# Interface mutations in a minibinder against type-4 uracil-DNA glycosylase

Target, type-4 uracil-DNA glycosylase from Actinomycetota: MTLDDIAQDIRTHTGCGSEPCETCRNFVPGEGPADARVVIVGEAPGASEDRTGRPFVGNAGKLLDSLLEAAGLLREDVFITNVVKARPPGNRDPKAPEVAHHRPWLEAQLEIVEPDLVVPLGRHALRHFAAGAQISKVHGTLVGERLFPLYHPAAALHNPRLRETLIADARALGAQLQQKN

Starting minibinder, 65 residues: RYFILRMVLGYLVTQPSAEEGYQLFVEQFPFSEKQKKKLLEFIKKAKANGNKYSEEEFIKILESN

Modelled complex:
């Protein structure tokens, strides 16, 4: 079983009754190598991702590229995905049953990659790994042994202070990854 | 196997009390009543041991009927 097998299963499944799966233009399974040391996890695809079938390719994705660079990482060496693999209509937050429907795919992806660090982006992605944690208190720090939360890049597109925080946190991510060598 | 649950456990054992960690766990994931009893005792044991625990023992709890 490979990451490509999971991506194919996502793209070809039918009859699930889940609104994002039935209304999206393209599924967005994620992309990156199976031997990635870092997995980035957002919550759900947006409009640009839905149109292209690729994760984090809009303005928030361009900022993510800058953060990966600040961490000393190439985008091509990182596995990038979301909890939910299909755009919710109108970019609404995914509902709990929709998250539960997609969670087995995220689990399978993480089992194949077994990364050194998992990076949830924003509070909505964070709560799937660390319920009760507040992103404002844990961003840019190691939580448990493998969780390194960041604010979601979209939140920083028009907030220079948060952008500076994200860049500093990305550097801390790179430092934390070096300690796992 | 159980990568997400193993990661979540790592966070939950750092909660102020075993009961708080346990409650967050069972609110987020569907566990059987047999699993729930074992999980609370497991988290209590981990917290009494400096938040250290056996992943093998945890996996056995997840695989229990």

The target site combines a hydrophobic patch (L106, L110, V118, F129), charged helical residues (R103, E107, E111) and two loop stretches, A130–A133 and V143–L147. Binder helix 1 lies across it, presenting F3, I4, M7, V8 and Y11, while helix 2 contributes L24 and Q28. All structures and binding effects described here are computed from models rather than measured. Mutations always refer to the binder, and each variant is compared with the parent sequence, the best design up to that point.

## The surface around target F129

M7I/Q28I alters a methionine lying against target V118, F129 and R146 and a glutamine hydrogen-bonded to the backbone of target R127 and H128. Predicted binding is essentially unchanged, and the parent sequence stays. I7 keeps those neighbours and adds target L147, I28 loses steady contact, and binder E55 gains a salt bridge to target R146. Gains and losses may cancel.

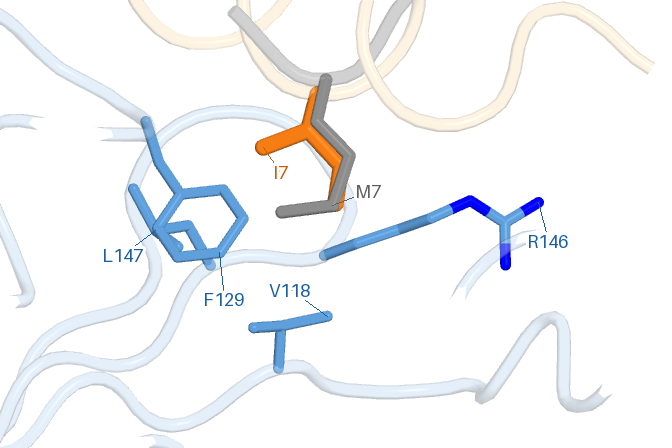
M7I beside target V118, F129, R146 and L147, with the old side chain gray, the new one orange and target residues blue. Throughout, dashed lines are the polar contacts of just the one model drawn; the text goes by what most predictions agree on, which may be fewer bonds.

V8N replaces a valine resting against target F129. Predicted affinity rises sharply, and this variant becomes the parent sequence. N8 still touches F129 and also hydrogen-bonds to the target backbone from H128 to A131. Backbone groups often lack partners where a helix ends, and the small amide probably satisfies them here.

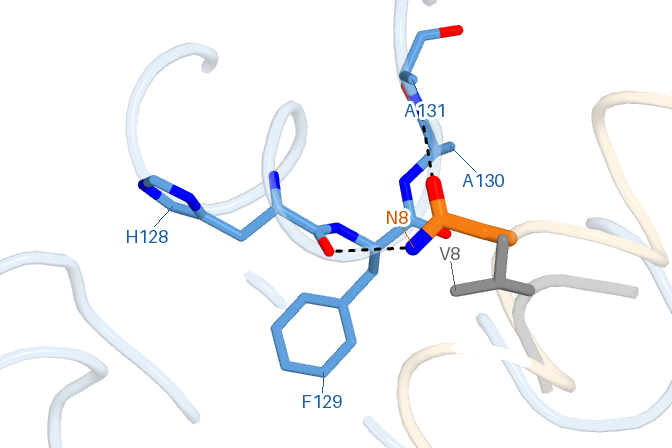
V8N with target H128, F129, A130 and A131.

## The rim and the central face

G10V/F29D changes a glycine that grazes target G144 and a phenylalanine that leans on target R103. The modelled interaction gets weaker, and the pair is dropped. V10 remains marginal, while D29 forms a salt bridge with R103. Binder N8 loses hydrogen bonds to target F129 and A130, which may outweigh the new charge pair.

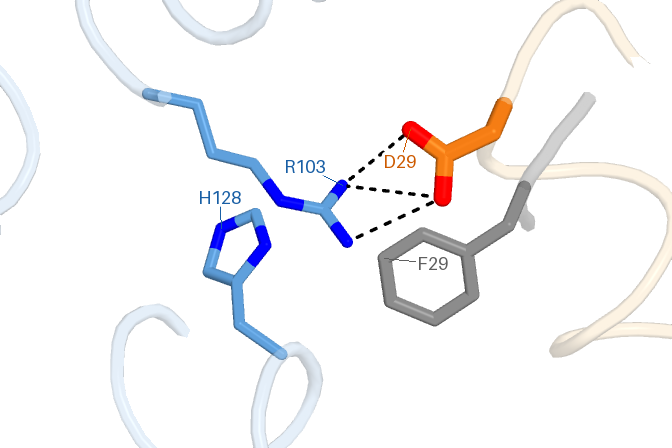
F29D with target R103 and H128.

P16F replaces a loop proline that has no lasting target contact. It is predicted to diminish binding and is not kept. F16 reaches target G132, so the contacts do not explain the loss; proline may help shape the binder's loop.

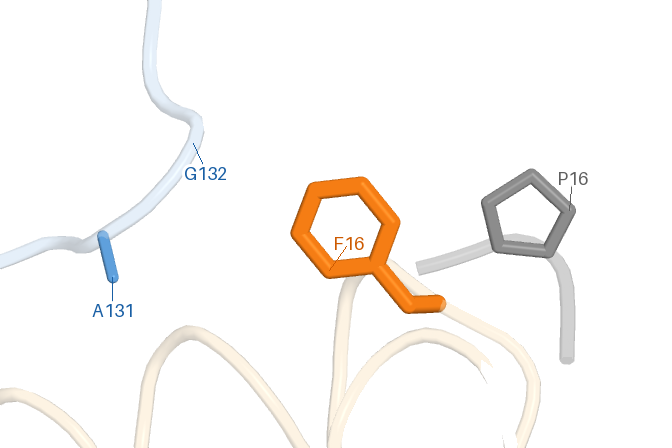
P16F with target A131 and G132.

N8E/F29I replaces the asparagine bonded to target H128–A131 and the ring against target R103. The variant comes out far behind in the prediction. E8 keeps only some of the backbone bonds, and I29 makes no stable contact. Glutamate's side chain cannot donate hydrogen bonds to carbonyls, a likely handicap, although either mutation could be responsible.

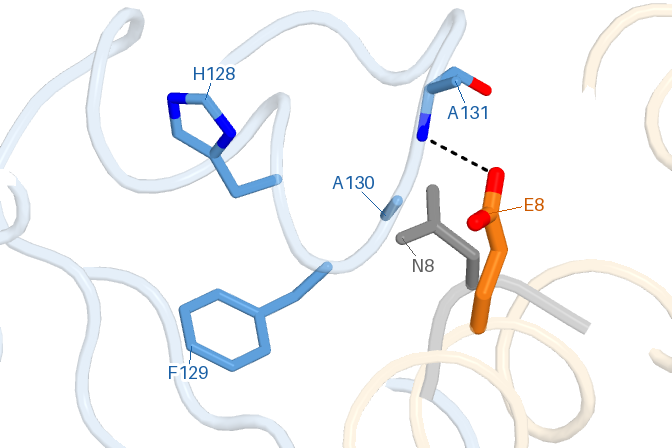
N8E with target H128, F129, A130 and A131.

N8W/Y11L alters the same asparagine and a tyrosine touching target A130, A133 and V143. Predicted affinity falls steeply. The binder shifts, W8 finds no steady partner, and L11 meets target V143 and L147. Together the mutations seem to release helix 1 from the target's A130–A133 loop.

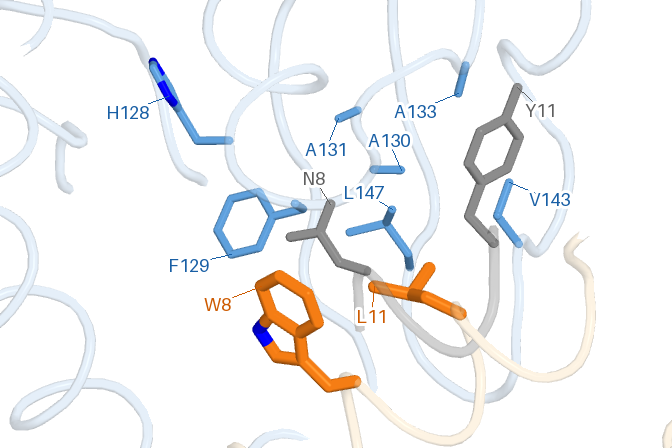
N8W/Y11L with target H128–A131, A133, V143 and L147.

I4H/M7W changes an isoleucine touching target R103, L106 and E107 and the methionine over target V118 and F129. It is predicted to impair binding severely. The binder cannot be placed with confidence, so new contacts cannot be assigned. One or both rings may fit poorly in the hydrophobic patch.

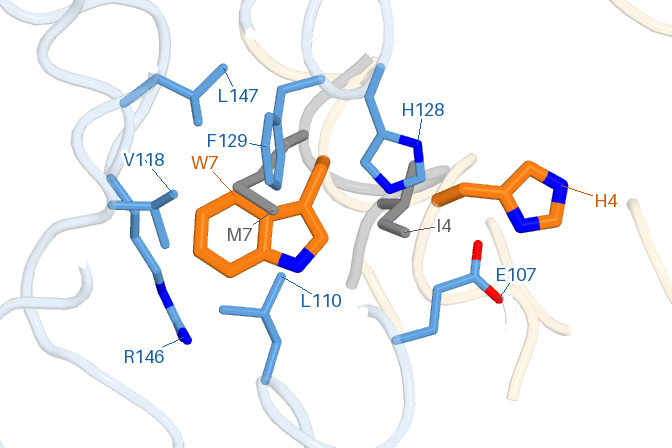
I4H/M7W with target E107, L110, V118, H128, F129, R146 and L147.

L24R/F29H replaces a leucine against target G132 and the phenylalanine at target R103. The variant comes out behind in the prediction. R24 only brushes target A131 and G132, and H29 scarcely reaches R103, suggesting that the more polar side chains cover the rim less well.

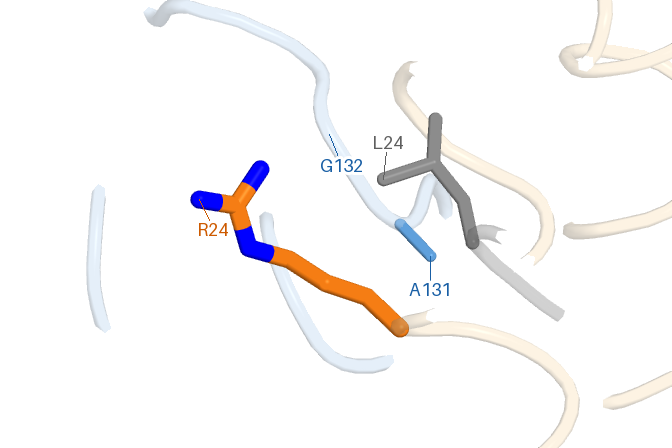
L24R with target A131 and G132.

F29D alone removes the ring that lies against target R103. The modelled interaction gets much weaker. The salt bridge to R103 forms again, and binder N8 again loses bonds to target F129 and A130. An aromatic face apparently serves better here than an opposite charge. The milder loss with G10V/F29D suggests that V10 partly compensates, though its contacts do not show how.

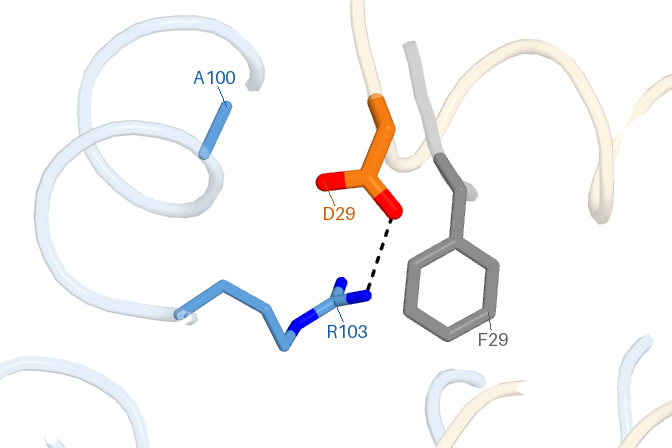
F29D with target A100 and R103, the old binder laid onto the new pose.

## The amino-terminal half of helix 1

N8V/S17P exchanges the asparagine bonded to target H128–A131 for the starting valine and alters a loop serine with no steady target contact. Predicted affinity falls sharply. V8 retains only nonpolar contact with target F129, and P17 remains unengaged. The missing hydrogen bonds are the likely cause, given the effect of V8N alone.

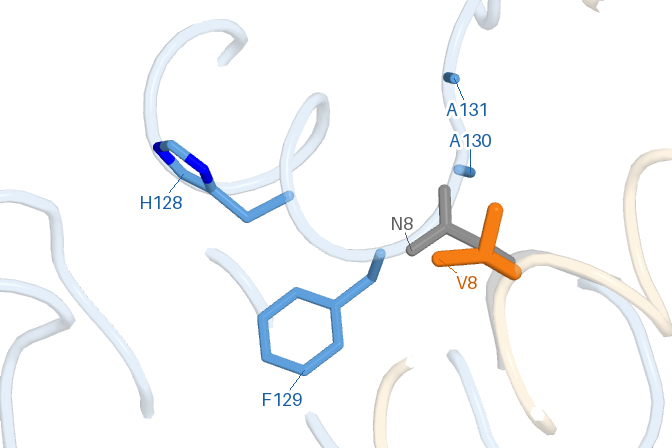
N8V with target H128, F129, A130 and A131.

Y2Q/I4Y changes a tyrosine whose backbone bonds to target E107 and the isoleucine against target R103, L106 and E107. The variant comes out far behind in the prediction. No reliable placement emerges, as with I4H/M7W, which suggests that a ring at position 4 is poorly accommodated, although neither variant isolates that change.

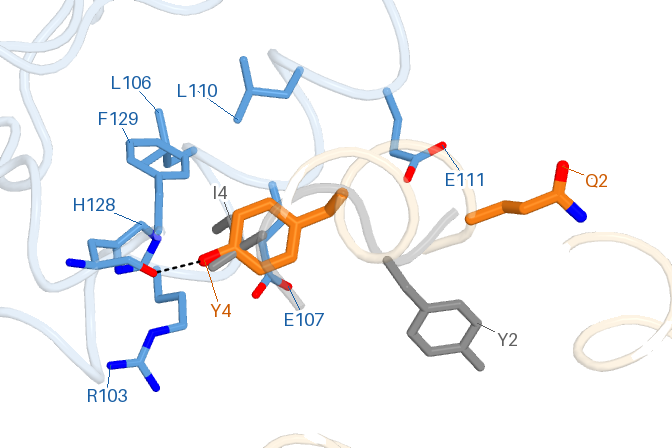
Y2Q/I4Y with target R103, L106, E107, L110, E111, H128 and F129.

Y2R/N8V replaces the same tyrosine at target E107 and again exchanges the asparagine bonded to target H128–A131 for valine. It is predicted to diminish binding greatly, and the parent sequence stays. The backbone of R2 bonds to target E111 instead, binder I4 loses target R103 and L106, and V8 again touches only target F129. Losing the amide may be enough to explain the result.

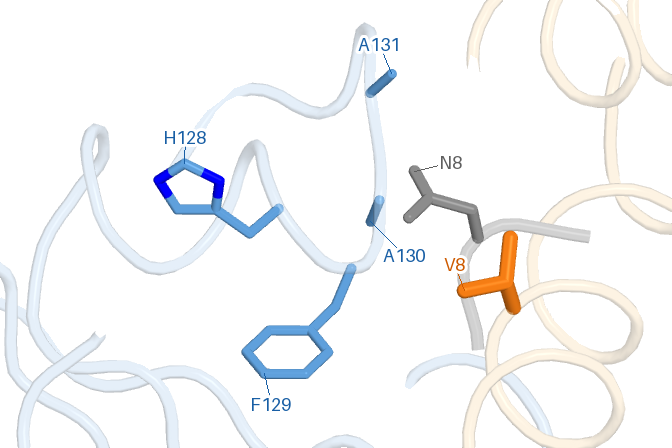
N8V beside target H128–A131.

I4S changes only the isoleucine against target R103, L106 and E107. The modelled interaction gets far weaker. S4 keeps the backbone bond to E107, adds a side-chain bond to it and touches target F129, but leaves R103 and L106. The extra hydrogen bond apparently cannot replace hydrophobic bulk.

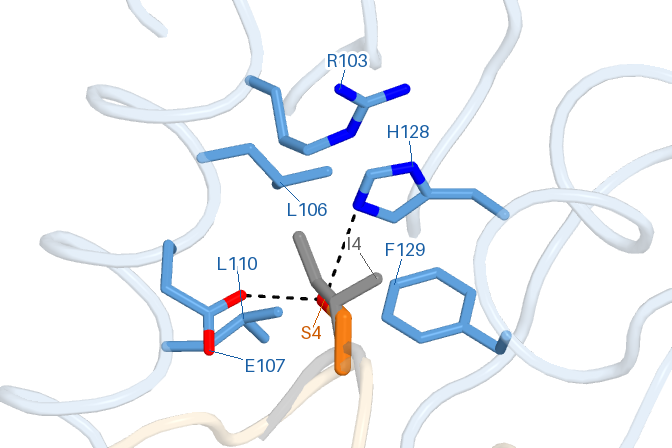
I4S with target R103, L106, E107, L110, H128 and F129.

## The target loops and their surroundings

R1S/G10E replaces an arginine whose backbone bonds to target E111 and the glycine near target G144. It is predicted to boost binding and becomes the parent sequence. S1 only skims target E107 and E111, whereas E10 rests against target E145 and hydrogen-bonds to its backbone. That added reach is a plausible reason, but neither mutation is tested alone.

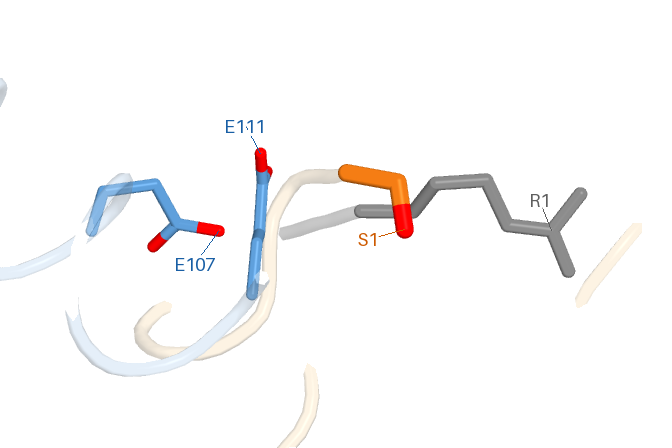
R1S with target E107 and E111.

L24Q replaces a leucine that now only grazes target A131 and G132. Predicted affinity holds about level, and the parent sequence stays. Q24 sits more closely against both residues, so this rim contact seems to add little.

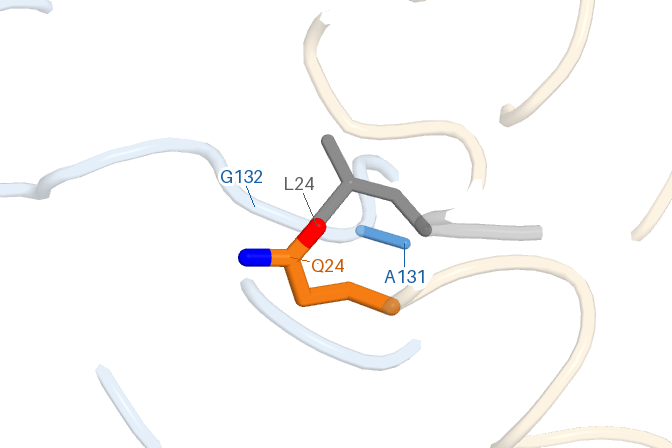
L24Q with target A131 and G132.

I4V/L12Y alters the isoleucine at target R103, L106 and E107 and a leucine lightly touching target A131. It is predicted to impair binding greatly. V4 moves toward target L110 and E111, the backbones of binder Y2 and F3 release target E107, and N8 loses its bond to target H128. Y12 gains a bond to the A131 backbone. Either the shorter valine or the larger tyrosine may unseat the helix.

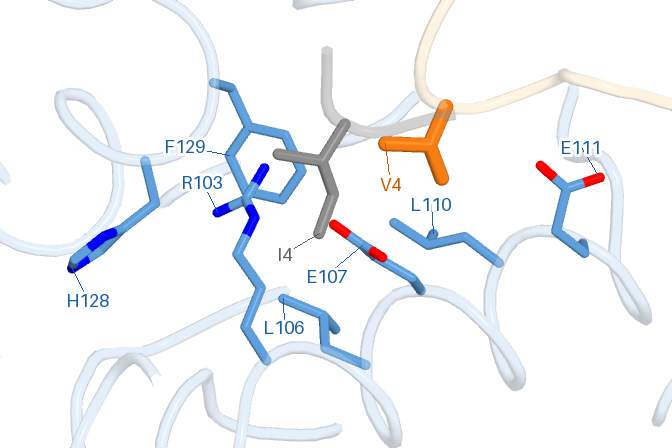
I4V with target R103, L106, E107, L110, E111, H128 and F129.

Y11F/T14K changes the tyrosine against target A130, G132, A133 and V143 and a threonine without stable target contact. The modelled interaction is about as strong as before, and the pair is not kept. F11 preserves the same contacts, and K14 just reaches target G144. The ring therefore seems to matter more than its hydroxyl.

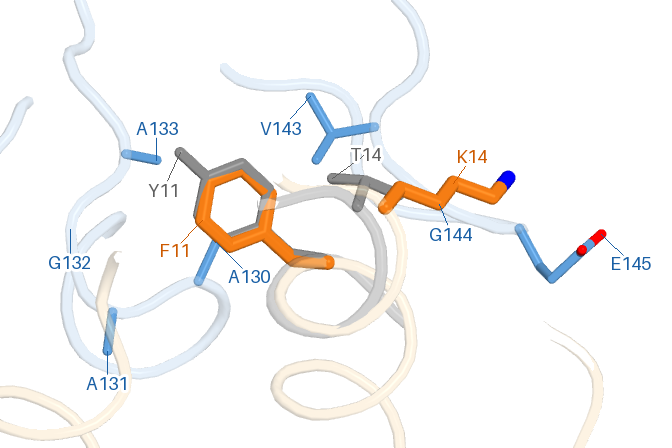
Y11F/T14K with target A130–A133 and V143–E145.

## The whole interface

The best design carries R1S/V8N/G10E and comes out far ahead of the start in the prediction, with a confidently modelled interface.

Final sequence: SYFILRMNLEYLVTQPSAEEGYQLFVEQFPFSEKQKKKLLEFIKKAKANGNKYSEEEFIKILESN

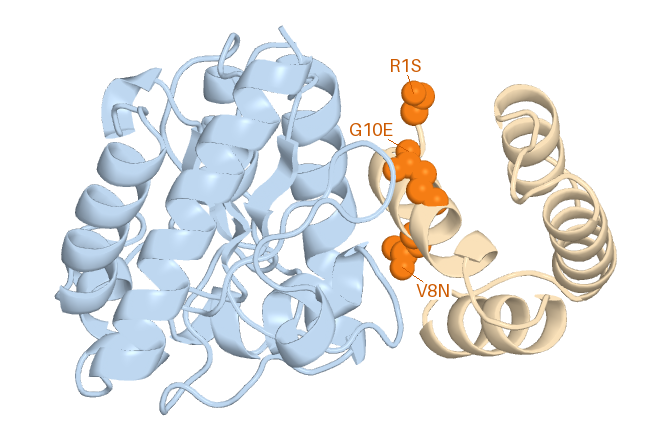
The final complex, with the target pale blue, the binder pale orange and side chains that differ from the start as orange spheres.

The predictions favor a helix that combines hydrophobic contact with hydrogen bonds to the target backbone. The clearest preferences are asparagine at binder position 8, facing target H128–A131, isoleucine at position 4 and phenylalanine at position 29, against target R103. Binder F3 and M7 cover the hydrophobic patch, while the backbone of residues 2–4 bonds to target E107. Position 7 appears to accept methionine or isoleucine, and position 11 tyrosine or phenylalanine. E10, reaching target E145, is favored together with S1.

The predictions disfavor serine at position 4, aspartate at 29 and phenylalanine at 16, even though each adds a contact. Every variant that replaces binder I4, N8 or F29 comes out behind in the prediction, though often alongside a second mutation, so these side chains are best retained.